The antibody Fv studied here covers a surface built from three stretches of its target, a polymerase beta nucleotidyltransferase domain-containing protein from Bacillota: the N-terminal helix, a short helix with the loop after it, and a helix leading into a strand near the C-terminus. Nothing has been assayed, and all structures and effects on binding are a model's predictions.

Target: MLNIEKIQKEVAPIAQKYGIPRVYLFGSYARGEEKTDSDIDLKVDIQGTKIGLFELSGLRLDLKNRLGVSVDVVTEGGLYENVKNEISKDQVLIYEHKK

Starting design: VH: QVQLVESGGGVVKPGGSLRVSCVVSGFTFRLYRMHWVRQAPGKGLEWVSSINADGGYTNYAESVKGRFTISRDNAKNSLYLQMNSLRAEDTAVYYCARKTHLKGSGFSLGPWGQGTLVTVSS VL: QAVVTQPPSVSGAPGQRVIISCTGSGSNMGAKDYVHWYQQLPGTAPKLLIYGNNQRPSGVPDRFSGSKSGTSASLAITGLQAEDEADYYCQSRNDKDQLVFGGGTKLTVL

The predicted pose of the binder on its target:
């Protein structure tokens, strides 16, 4: 069964593989409200990096393959302010690259 | 083994302040929303406050808003409740509780600590 | 200002079925919000008994079941046993993202 600790454990090596410095879980999986067809929602903090579409697509696809659930990935800079505010209420830092 | 251990309860006079703490182990603390729930002697459960995983979003029951402050230190696996301007009606056992994280669990609570007693008495 | 209401007490004999009700309002117990149930044995912390209206955590026997319809929820206990004597609380979330507990129900096993 997918729980937040399993998601954290599977995200970490894949985020590291693609050089993604910080990953947050949000949405229904973060709230424990997911249904069978719910996507895993991830927000990545890539400000000040050269992370692009290749790395984000790689994260999304590798996680889908490993977890068997569709994964949406958004960036912090791609969000309207009201959406950032709502995400901040339930977001969970599940991966952070240590120096 | 999961543990939540509250401490810092005691007797204070009305108008006084007290800080209760909860130290956790057996799970990755930084991943979980945390709550304080209190229970006055012989009474029911009353939700007091919540804090999200990174500490950036807090919420309070109306009865404590402006007097109580929830905080957390993820490096120390610790949750705190600073209680100011205490009143007799704040007398209760204060429980630390973790948001449950199971499919469909929503905003349910578990596991819980065993509580710490705060008595506000002149 | 709405309150989530439970009967103060219920009772039953061993082997019987009891139902504990939990009633709120749209602002405290809306159609999309889950209801959860807790068992509190005397002198102990509460324990999650039912979550998401009708789901049982591991270790909770299937004689405990929950349901929700609109702003009302129910906990059913079948095959009542002496160890079921406890206080039971329902809990929801209001429209201010605050958790709300029912007043609690003392179950007595006769």
């Amino acid at each position: 069964m997918l729980n937040i600790e399993k998601i954290q454990k599977e995200v970490a090596p894949i985020a590291q593989k693609y050089g993604i410095p910080r990953v947050y879980l949000f949405g229904s999986y973060a709230r424990g409200e997911e249904k069978t067809d719910s996507d895993i929602d991830l927000k990545v903090d890539i400000q000040g990096t050269k992370i692009g579409l290749f790395e984000l697509s790689g994260l999304r696809l590798d996680l889908k393959n490993r977890l068997g659930v569709s994964v949406d990935v958004v960036t912090e800079g791609g969000l309207y302010e009201n959406v950032k505010n709502e995400i901040s209420k339930d977001q969970v830092l599940i991966y952070e690259h240590k120096k | 083994q999961v543990q939540l251990v509250e401490s810092g309860g005691g007797v204070v006079k009305p108008g006084g302040s007290l800080r209760v703490s909860c130290v956790v182990s057996g799970f990755t603390f930084r991943l979980y929303r945390m709550h304080w729930v209190r229970q006055a002697p012989g009474k029911g459960l009353e939700w007091v406050s919540s804090i999200n995983a990174d500490g950036g979003y807090t919420n309070y029951a109306e009865s404590v808003k402006g007097r109580f402050t929830i905080s957390r230190d993820n490096a120390k696996n610790s949750l705190y409740l600073q209680m100011n301007s205490l009143r007799a009606e704040d007398t209760a056992v204060y429980y630390c509780a973790r948001k449950t994280h199971l499919k469909g669990s929503g905003f349910s609570l578990g596991p819980w600590g065993q509580g710490t007693l705060v008595t506000v008495s002149s | 200002q709405a309150v989530v209401t439970q009967p103060p007490s219920v009772s039953g004999a061993p082997g019987q079925r009891v139902i504990i009700s939990c009633t709120g309002s749209g602002s405290n117990m809306g159609a999309k919000d889950y209801v959860h149930w807790y068992q509190q044995l005397p002198g102990t912390a509460p324990k999650l008994l039912i979550y998401g209206n009708n789901q049982r955590p591991s270790g909770v026997p299937d004689r405990f079941s929950g349901s929700k319809s609109g702003t009302s929820a129910s906990l059913a206990i079948t095959g009542l046993q002496a160890e079921d004597e406890a206080d039971y609380y329902c809990q929801s979330r209001n429209d201010k993202d605050q958790l709300v507990f029912g007043g609690g129900t003392k179950l007595t096993v006769l």

Binder residues are marked VH or VL, and unmarked residues belong to the target. Numbering runs sequentially along each chain. Each mutant is made from, and compared with, the best design so far, called the reference.

## Mutant 1

VH Arg30 and VH Arg33 hydrogen-bond to the backbones of Leu93 and Lys89, respectively. VH Tyr32 rests on Ile4 and Glu5, hydrogen-bonding to the latter, and VH Leu102 grazes Gly32. How does VH Arg30Lys + Tyr32Lys + Arg33Lys + Leu102Ser fare?

It underperforms in silico. VH Lys32 and VH Lys33 form salt bridges with Glu5 and Asp90, but the tyrosine's packing and several hydrogen bonds disappear. The new charge pairs probably cannot repay those losses.

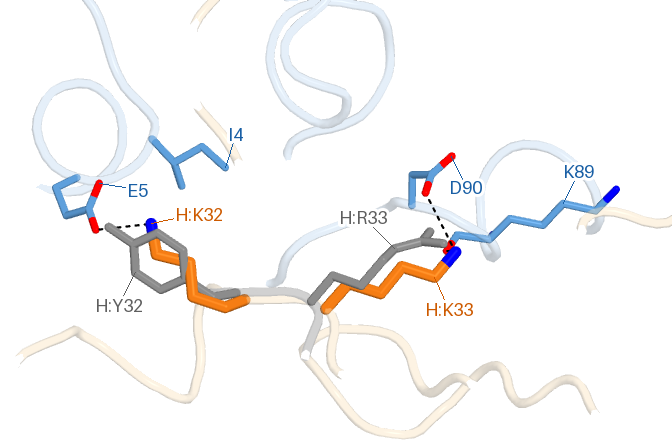
VH Arg33Lys + Tyr32Lys beside Ile4, Glu5, Lys89 and Asp90, with old side chains gray, new ones orange and target residues blue. Throughout, dashed lines are the polar contacts of just the one model drawn; a bond that most other predictions lack is treated as absent in the text.

## Mutant 2

What follows from VH Arg30Ser + Arg33Asn + Ala53Leu + Phe107Tyr, which replaces the same two arginines, an alanine against Val92 and a phenylalanine against Arg31?

The predicted loss is large, and the model cannot place the binder reliably. Leucine may crowd Val92, or asparagine may fall short of Lys89, but no swap is isolated.

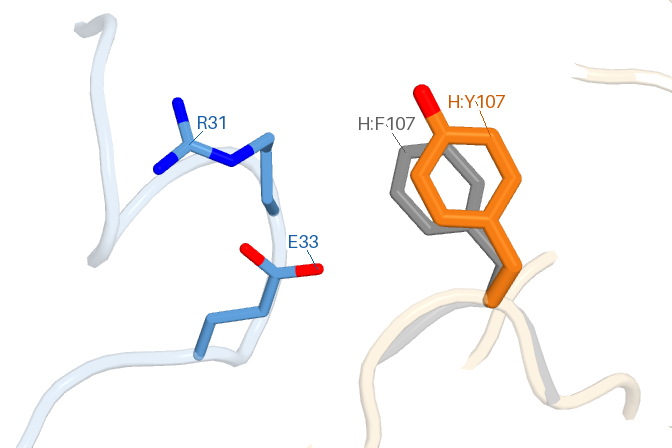
VH Phe107Tyr near Arg31 and Glu33, overlaid on the reference's pose.

## Mutant 3

VH Leu31 nestles among Glu5, Gln8, Val92 and Ile94, while VL Arg93 forms a salt bridge with Glu33. What does VH Leu31Lys + VL Arg93Tyr do?

It underperforms badly in silico, with no dependable binding geometry. A plausible cause is the charge introduced into a partly hydrophobic patch between helix and strand.

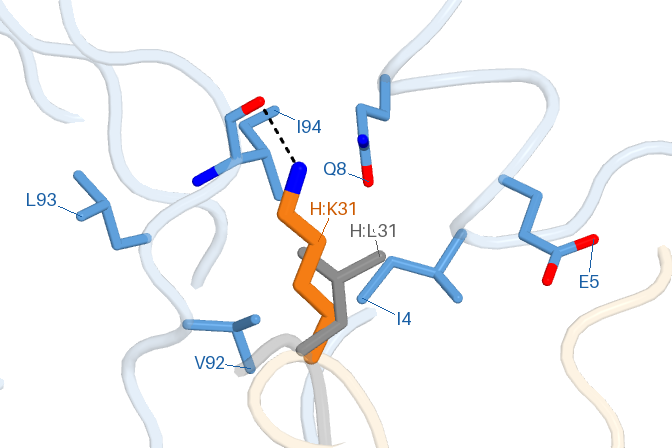
VH Leu31Lys among Ile4, Glu5, Gln8, Val92 and Ile94.

## Mutant 4

VH Asn52 hydrogen-bonds to the Ser88 and Lys89 backbone, and VH Lys99 lies against Arg31, bonding to its backbone. What comes of VH Asn52Asp + Lys99Arg?

A large predicted loss results, leaving the complex uncertain. Both swaps look conservative, but aspartate lacks asparagine's hydrogen-bond donor and arginine is bulkier than lysine. Either could disturb a backbone contact.

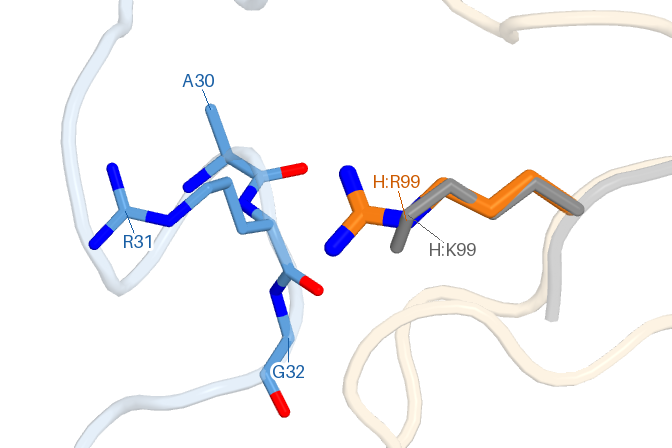
VH Lys99Arg near Ala30, Arg31 and Gly32, overlaid on the reference's pose.

## Mutant 5

VH Thr28 brushes Glu5, VH Asp54 hydrogen-bonds to Gln91, VH Tyr57 leans on Lys89, and VH Gly106 shares a backbone hydrogen bond with Gly32. How does VH Thr28Ser + Asp54Glu + Tyr57Arg + Gly106Ser compare?

It underperforms by a wide margin in silico and yields no trustworthy contacts. Arginine might repel Lys89, or CDR-H3 might need glycine's flexibility.

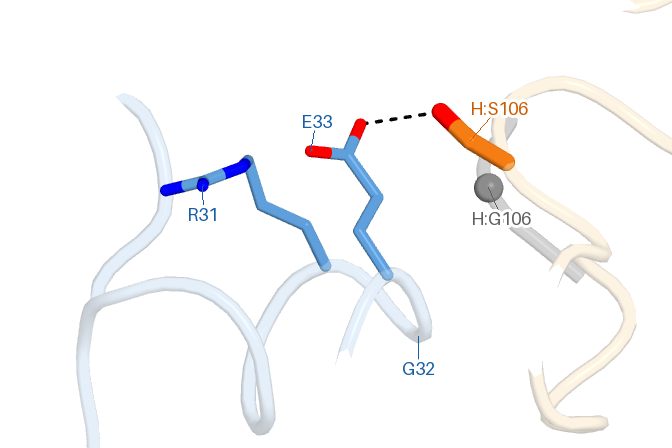
VH Gly106Ser beside Arg31, Gly32 and Glu33.

## Mutant 6

VH His101 contacts Ile4 and Ala30 and bonds to the Ala30 backbone, while VL Tyr34 just reaches Glu33. What is the effect of VH His101Gln + VL Tyr34Phe?

It brings a predicted gain and becomes the reference. VH Gln101 stays against Ile4 and hydrogen-bonds to the backbones of both Tyr29 and Ala30, while VL Phe34 makes no lasting contact. The extra bond may help, though the two swaps cannot be separated.

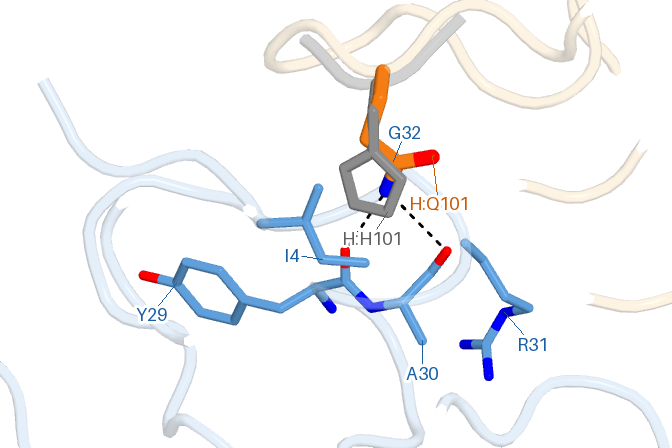
VH His101Gln beside Ile4, Tyr29 and Ala30.

## Mutant 7

VH Ser105 and VH Gly106 bond backbone to backbone with Gly32, and VL Arg93 pairs with Glu33. What happens with VH Ser105Asp + VH Gly106Arg + VL Arg93Gln?

The result is a large predicted loss. VH Arg106 forms salt bridges with Glu33 and Asp90 but sits near the positive Arg31. Both Gly32 bonds vanish, and VL Gln93 has no stable partner. Repulsion and a disturbed loop probably outweigh the new bridges.

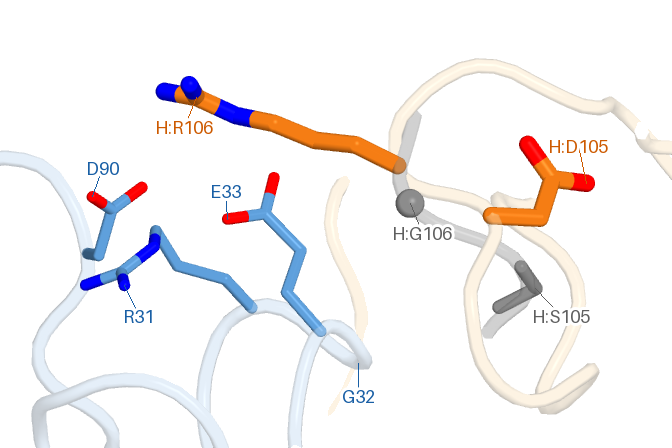
VH Gly106Arg + Ser105Asp with Arg31, Gly32, Glu33 and Asp90.

## Mutant 8

VH Gln101 touches Ile4, Tyr29 and Ala30, and the VH Gly104 backbone bonds to Gly32. Where does VH Gln101His + Gly104Pro land?

It greatly underperforms in silico, without a credible docked position. Histidine is tolerated in the starting design, so suspicion falls on proline, which stiffens the backbone and lacks an amide hydrogen.

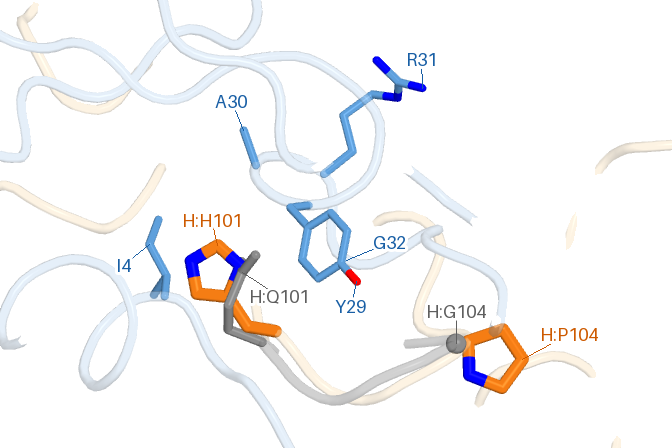
VH Gln101His + Gly104Pro near Ile4, Tyr29, Ala30 and Gly32.

## Mutant 9

In the reference, VH Arg30 bonds to the Leu93 backbone, VH Asn52 bonds to the Ser88 backbone, and VH Phe107 lies against Arg31. What does VH Arg30Glu + Asn52Phe + Phe107Trp produce?

It produces a large predicted loss and no reliable complex. Phenylalanine cannot replace asparagine's hydrogen bond, and either new ring may be too bulky.

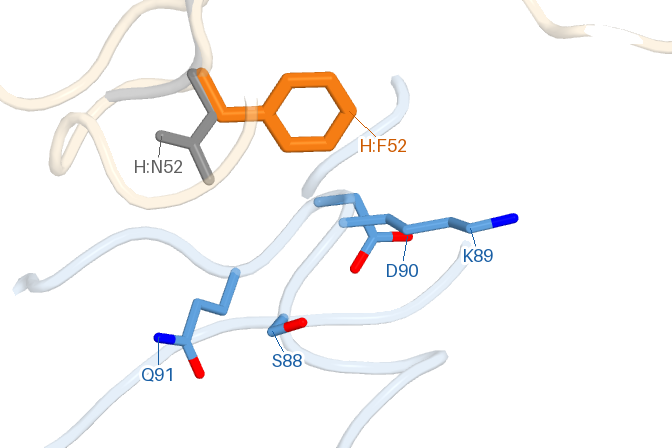
VH Asn52Phe beside Ser88, Lys89, Asp90 and Gln91.

## Mutant 10

How does the design respond to VH Tyr57His + Ser105His, where the tyrosine rests on Lys89 and the serine's backbone bonds to Gly32?

It roughly ties in silico, so the reference stays. Both histidines preserve those contacts, although others shift nearby. This suggests that another ring can serve against Lys89, and that VH position 105 works mainly through its backbone.

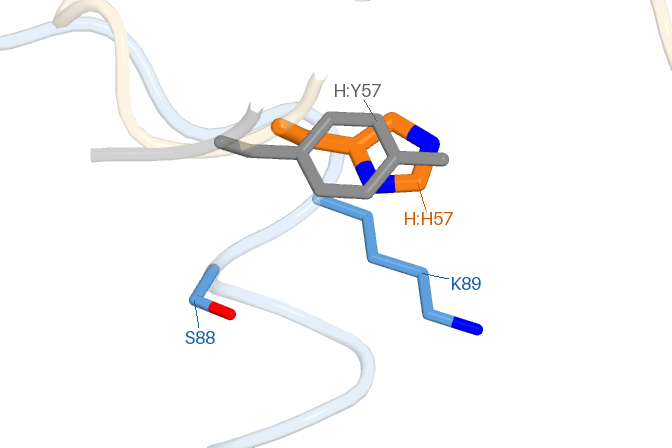
VH Tyr57His beside Ser88 and Lys89.

## Mutant 11

VH Arg30Asp + Phe107Ala replaces the arginine bonded to Leu93 and the ring against Arg31. What is the outcome?

Predicted binding is about level, and the swaps are not kept. VH Asp30 only skims Val92, and VH Ala107 has no consistent contact. Neither original interaction appears essential, which points toward the other positions in mutants 2 and 9, or toward excess bulk at VH position 107.

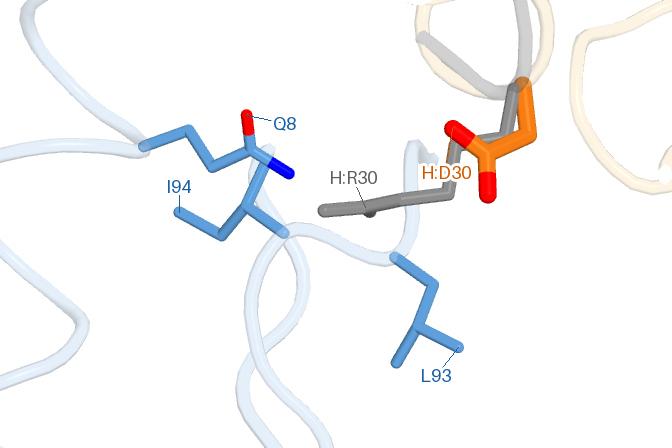
VH Arg30Asp near Gln8, Leu93 and Ile94.

## Mutant 12

VH Arg30 bonds to Leu93, VH Gln101 meets Ile4, Tyr29 and Ala30, VH Leu102 grazes Met1 and Gly32, and VL Arg93 pairs with Glu33. How does VH Arg30Thr + VH Gln101His + VH Leu102Val + VL Arg93Thr perform?

It outperforms the reference in silico and takes its place. VH His101 sits against Ile4 and Ala30, VH Thr30 and VH Val102 make only glancing contacts, and VL Thr93 makes none that persist. VL Asp97 gains a salt bridge with Arg31 but approaches the like-charged Asp90. With several polar bonds lost, the contacts do not readily explain the gain.

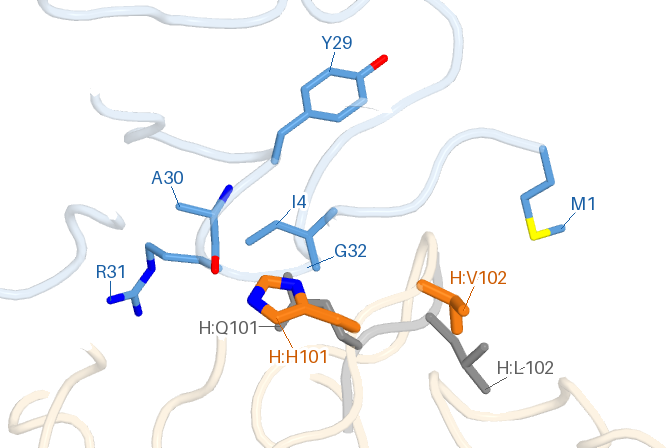
VH Gln101His + Leu102Val near Met1, Ile4, Tyr29, Ala30 and Gly32.

## Mutant 13

VH Lys103 lies along Glu34 and Lys35 and hydrogen-bonds to Thr36. VH Leu109 has no regular target contact, and VL Phe34 now rests on Glu33. What does VH Lys103Ser + VH Leu109Glu + VL Phe34Tyr bring?

A predicted gain makes this the new reference. VH Ser103 touches Asn3 and hydrogen-bonds to Glu34, while VL Tyr34 keeps the Glu33 contact and adds bonds to Lys35 and the Glu34 backbone. VH Glu109 remains unengaged. Nearby, VH Lys99 gains a salt bridge with Glu33, and VH Val102 a backbone bond with Gly32. The smaller serine and restored hydroxyl may together allow a closer polar fit to this loop.

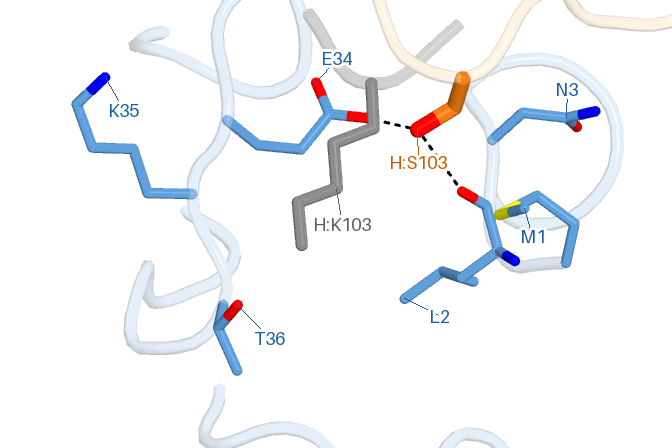
VH Lys103Ser among Asn3, Glu34, Lys35 and Thr36.

## Mutant 14

VH Thr28 lightly touches Glu5 and Gln8, VH Tyr32 covers Ile4 and Glu5, and VH Arg33 bonds to the Lys89 backbone. What results from VH Thr28Ser + Tyr32Lys + Arg33Gly?

The mutant underperforms sharply in silico, and its placement is unresolved. As in mutant 1, the tyrosine ring is gone, and glycine also removes the side chain reaching Lys89, possibly loosening two regions at once.

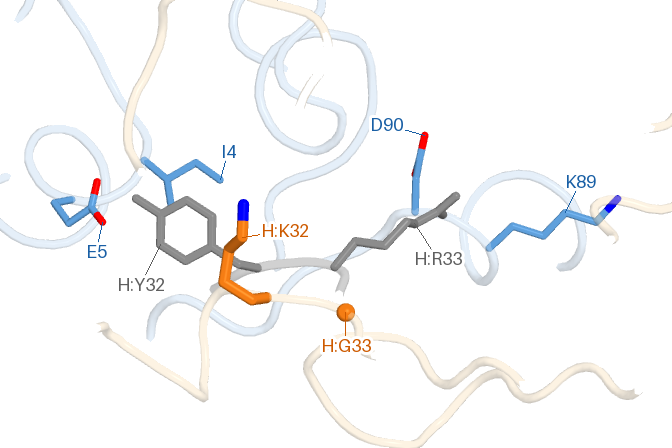
VH Tyr32Lys + Arg33Gly with Ile4, Glu5, Lys89 and Asp90.

## Mutant 15

What about VH Tyr32Leu + Ala53Lys, which changes that tyrosine on Ile4 and Glu5 along with the alanine against Val92?

The predicted loss is large, with no convincing bound arrangement. Leucine cannot supply the side-chain hydrogen bond to Glu5, and lysine may be too long and polar beside Val92.

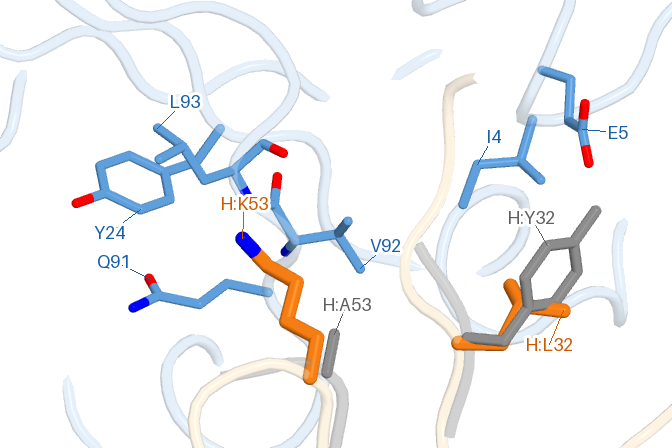
VH Ala53Lys + Tyr32Leu near Ile4, Glu5 and Val92, overlaid on the reference's pose.

## Mutant 16

VH Asp54 now only brushes Gln91, while VH Tyr57 still leans on Lys89. How does VH Asp54Thr + Tyr57Gln turn out?

It underperforms heavily in silico, and the model settles on no clear pose. A ring against Lys89 may matter, since histidine is tolerated while arginine and glutamine accompany losses. However, both losing mutants also change VH Asp54.

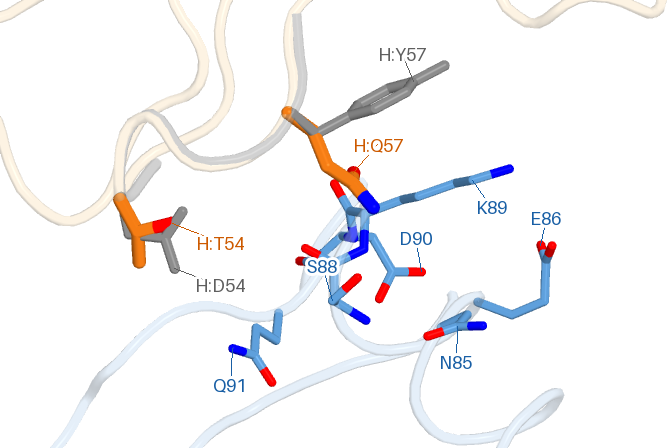
VH Tyr57Gln + Asp54Thr near Ser88, Lys89 and Gln91, overlaid on the reference's pose.

## Mutant 17

VH Leu31 contacts Ile4, Glu5, Gln8 and Val92, VH Asn52 bonds to Ser88 and Lys89, VH Ala53 meets Val92, and VL Lys32 grazes Lys35. What follows from VH Leu31His + VH Asn52Ser + VH Ala53Leu + VL Lys32Val?

A large predicted loss follows, and the interface cannot be modelled with confidence. The VH swaps may spoil the fit around Val92 and the neighbouring backbone, though their shares are unknown.

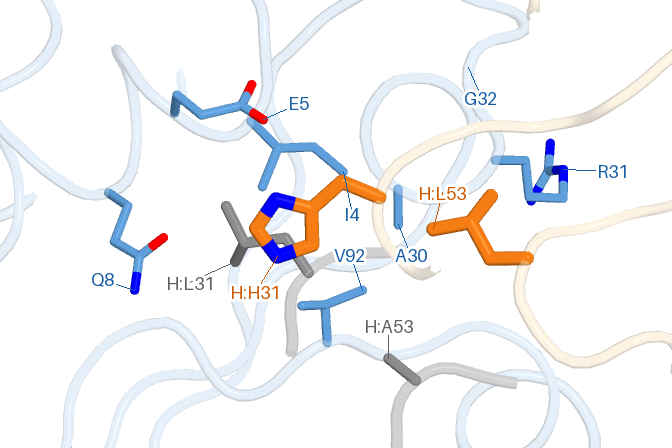
VH Leu31His + Ala53Leu near Ile4, Glu5, Gln8 and Val92.

## The resulting design

Mutant 13 is the best overall and far outperforms the start in silico. It carries VH Arg30Thr + Leu102Val + Lys103Ser + Leu109Glu and VL Arg93Thr, both swaps of mutant 6 having been reversed.

Final design: VH: QVQLVESGGGVVKPGGSLRVSCVVSGFTFTLYRMHWVRQAPGKGLEWVSSINADGGYTNYAESVKGRFTISRDNAKNSLYLQMNSLRAEDTAVYYCARKTHVSGSGFSEGPWGQGTLVTVSS VL: QAVVTQPPSVSGAPGQRVIISCTGSGSNMGAKDYVHWYQQLPGTAPKLLIYGNNQRPSGVPDRFSGSKSGTSASLAITGLQAEDEADYYCQSTNDKDQLVFGGGTKLTVL

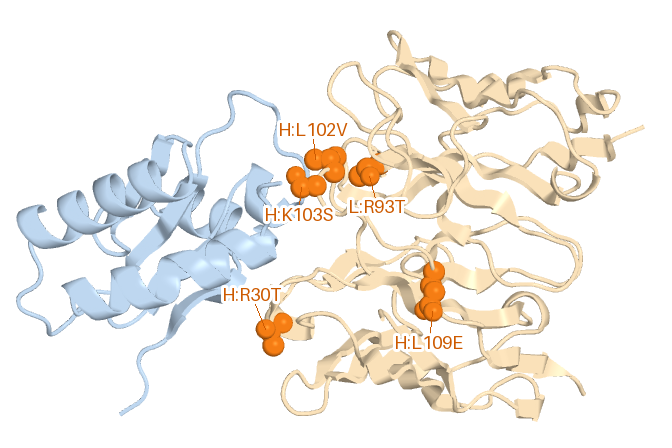
The final complex, with the target pale blue, the binder pale orange and side chains that differ from the start as orange spheres.

## What this target wants

Because every mutant combines swaps, preferences at single positions are inferences. Against Ile4, Glu5 and Val92, the predictions favor a hydrophobic VH Leu31, an aromatic, hydrogen-bonding VH Tyr32 and a small VH Ala53. At Ser88 and Lys89, they favor hydrogen-bond donors for the backbone, as in VH Arg33 and VH Asn52, and a ring at VH position 57.

From Arg31 to Lys35, they favor a close, largely polar fit. VH Lys99 engages Arg31 and Glu33, VH His101 spans Ile4, Arg31 and Gly32, and the VH Val102 backbone bonds to Gly32. A small polar VH Ser103 and the hydroxyl-bearing VL Tyr34 complete the network. VH positions 30 and 107 and VL position 93 can give up their original contacts.

The predictions argue against charge or extra bulk around Val92, replacing the glycines at VH positions 104 and 106, and trading packing or backbone hydrogen bonds for salt bridges on the assumption that charge pairs will compensate.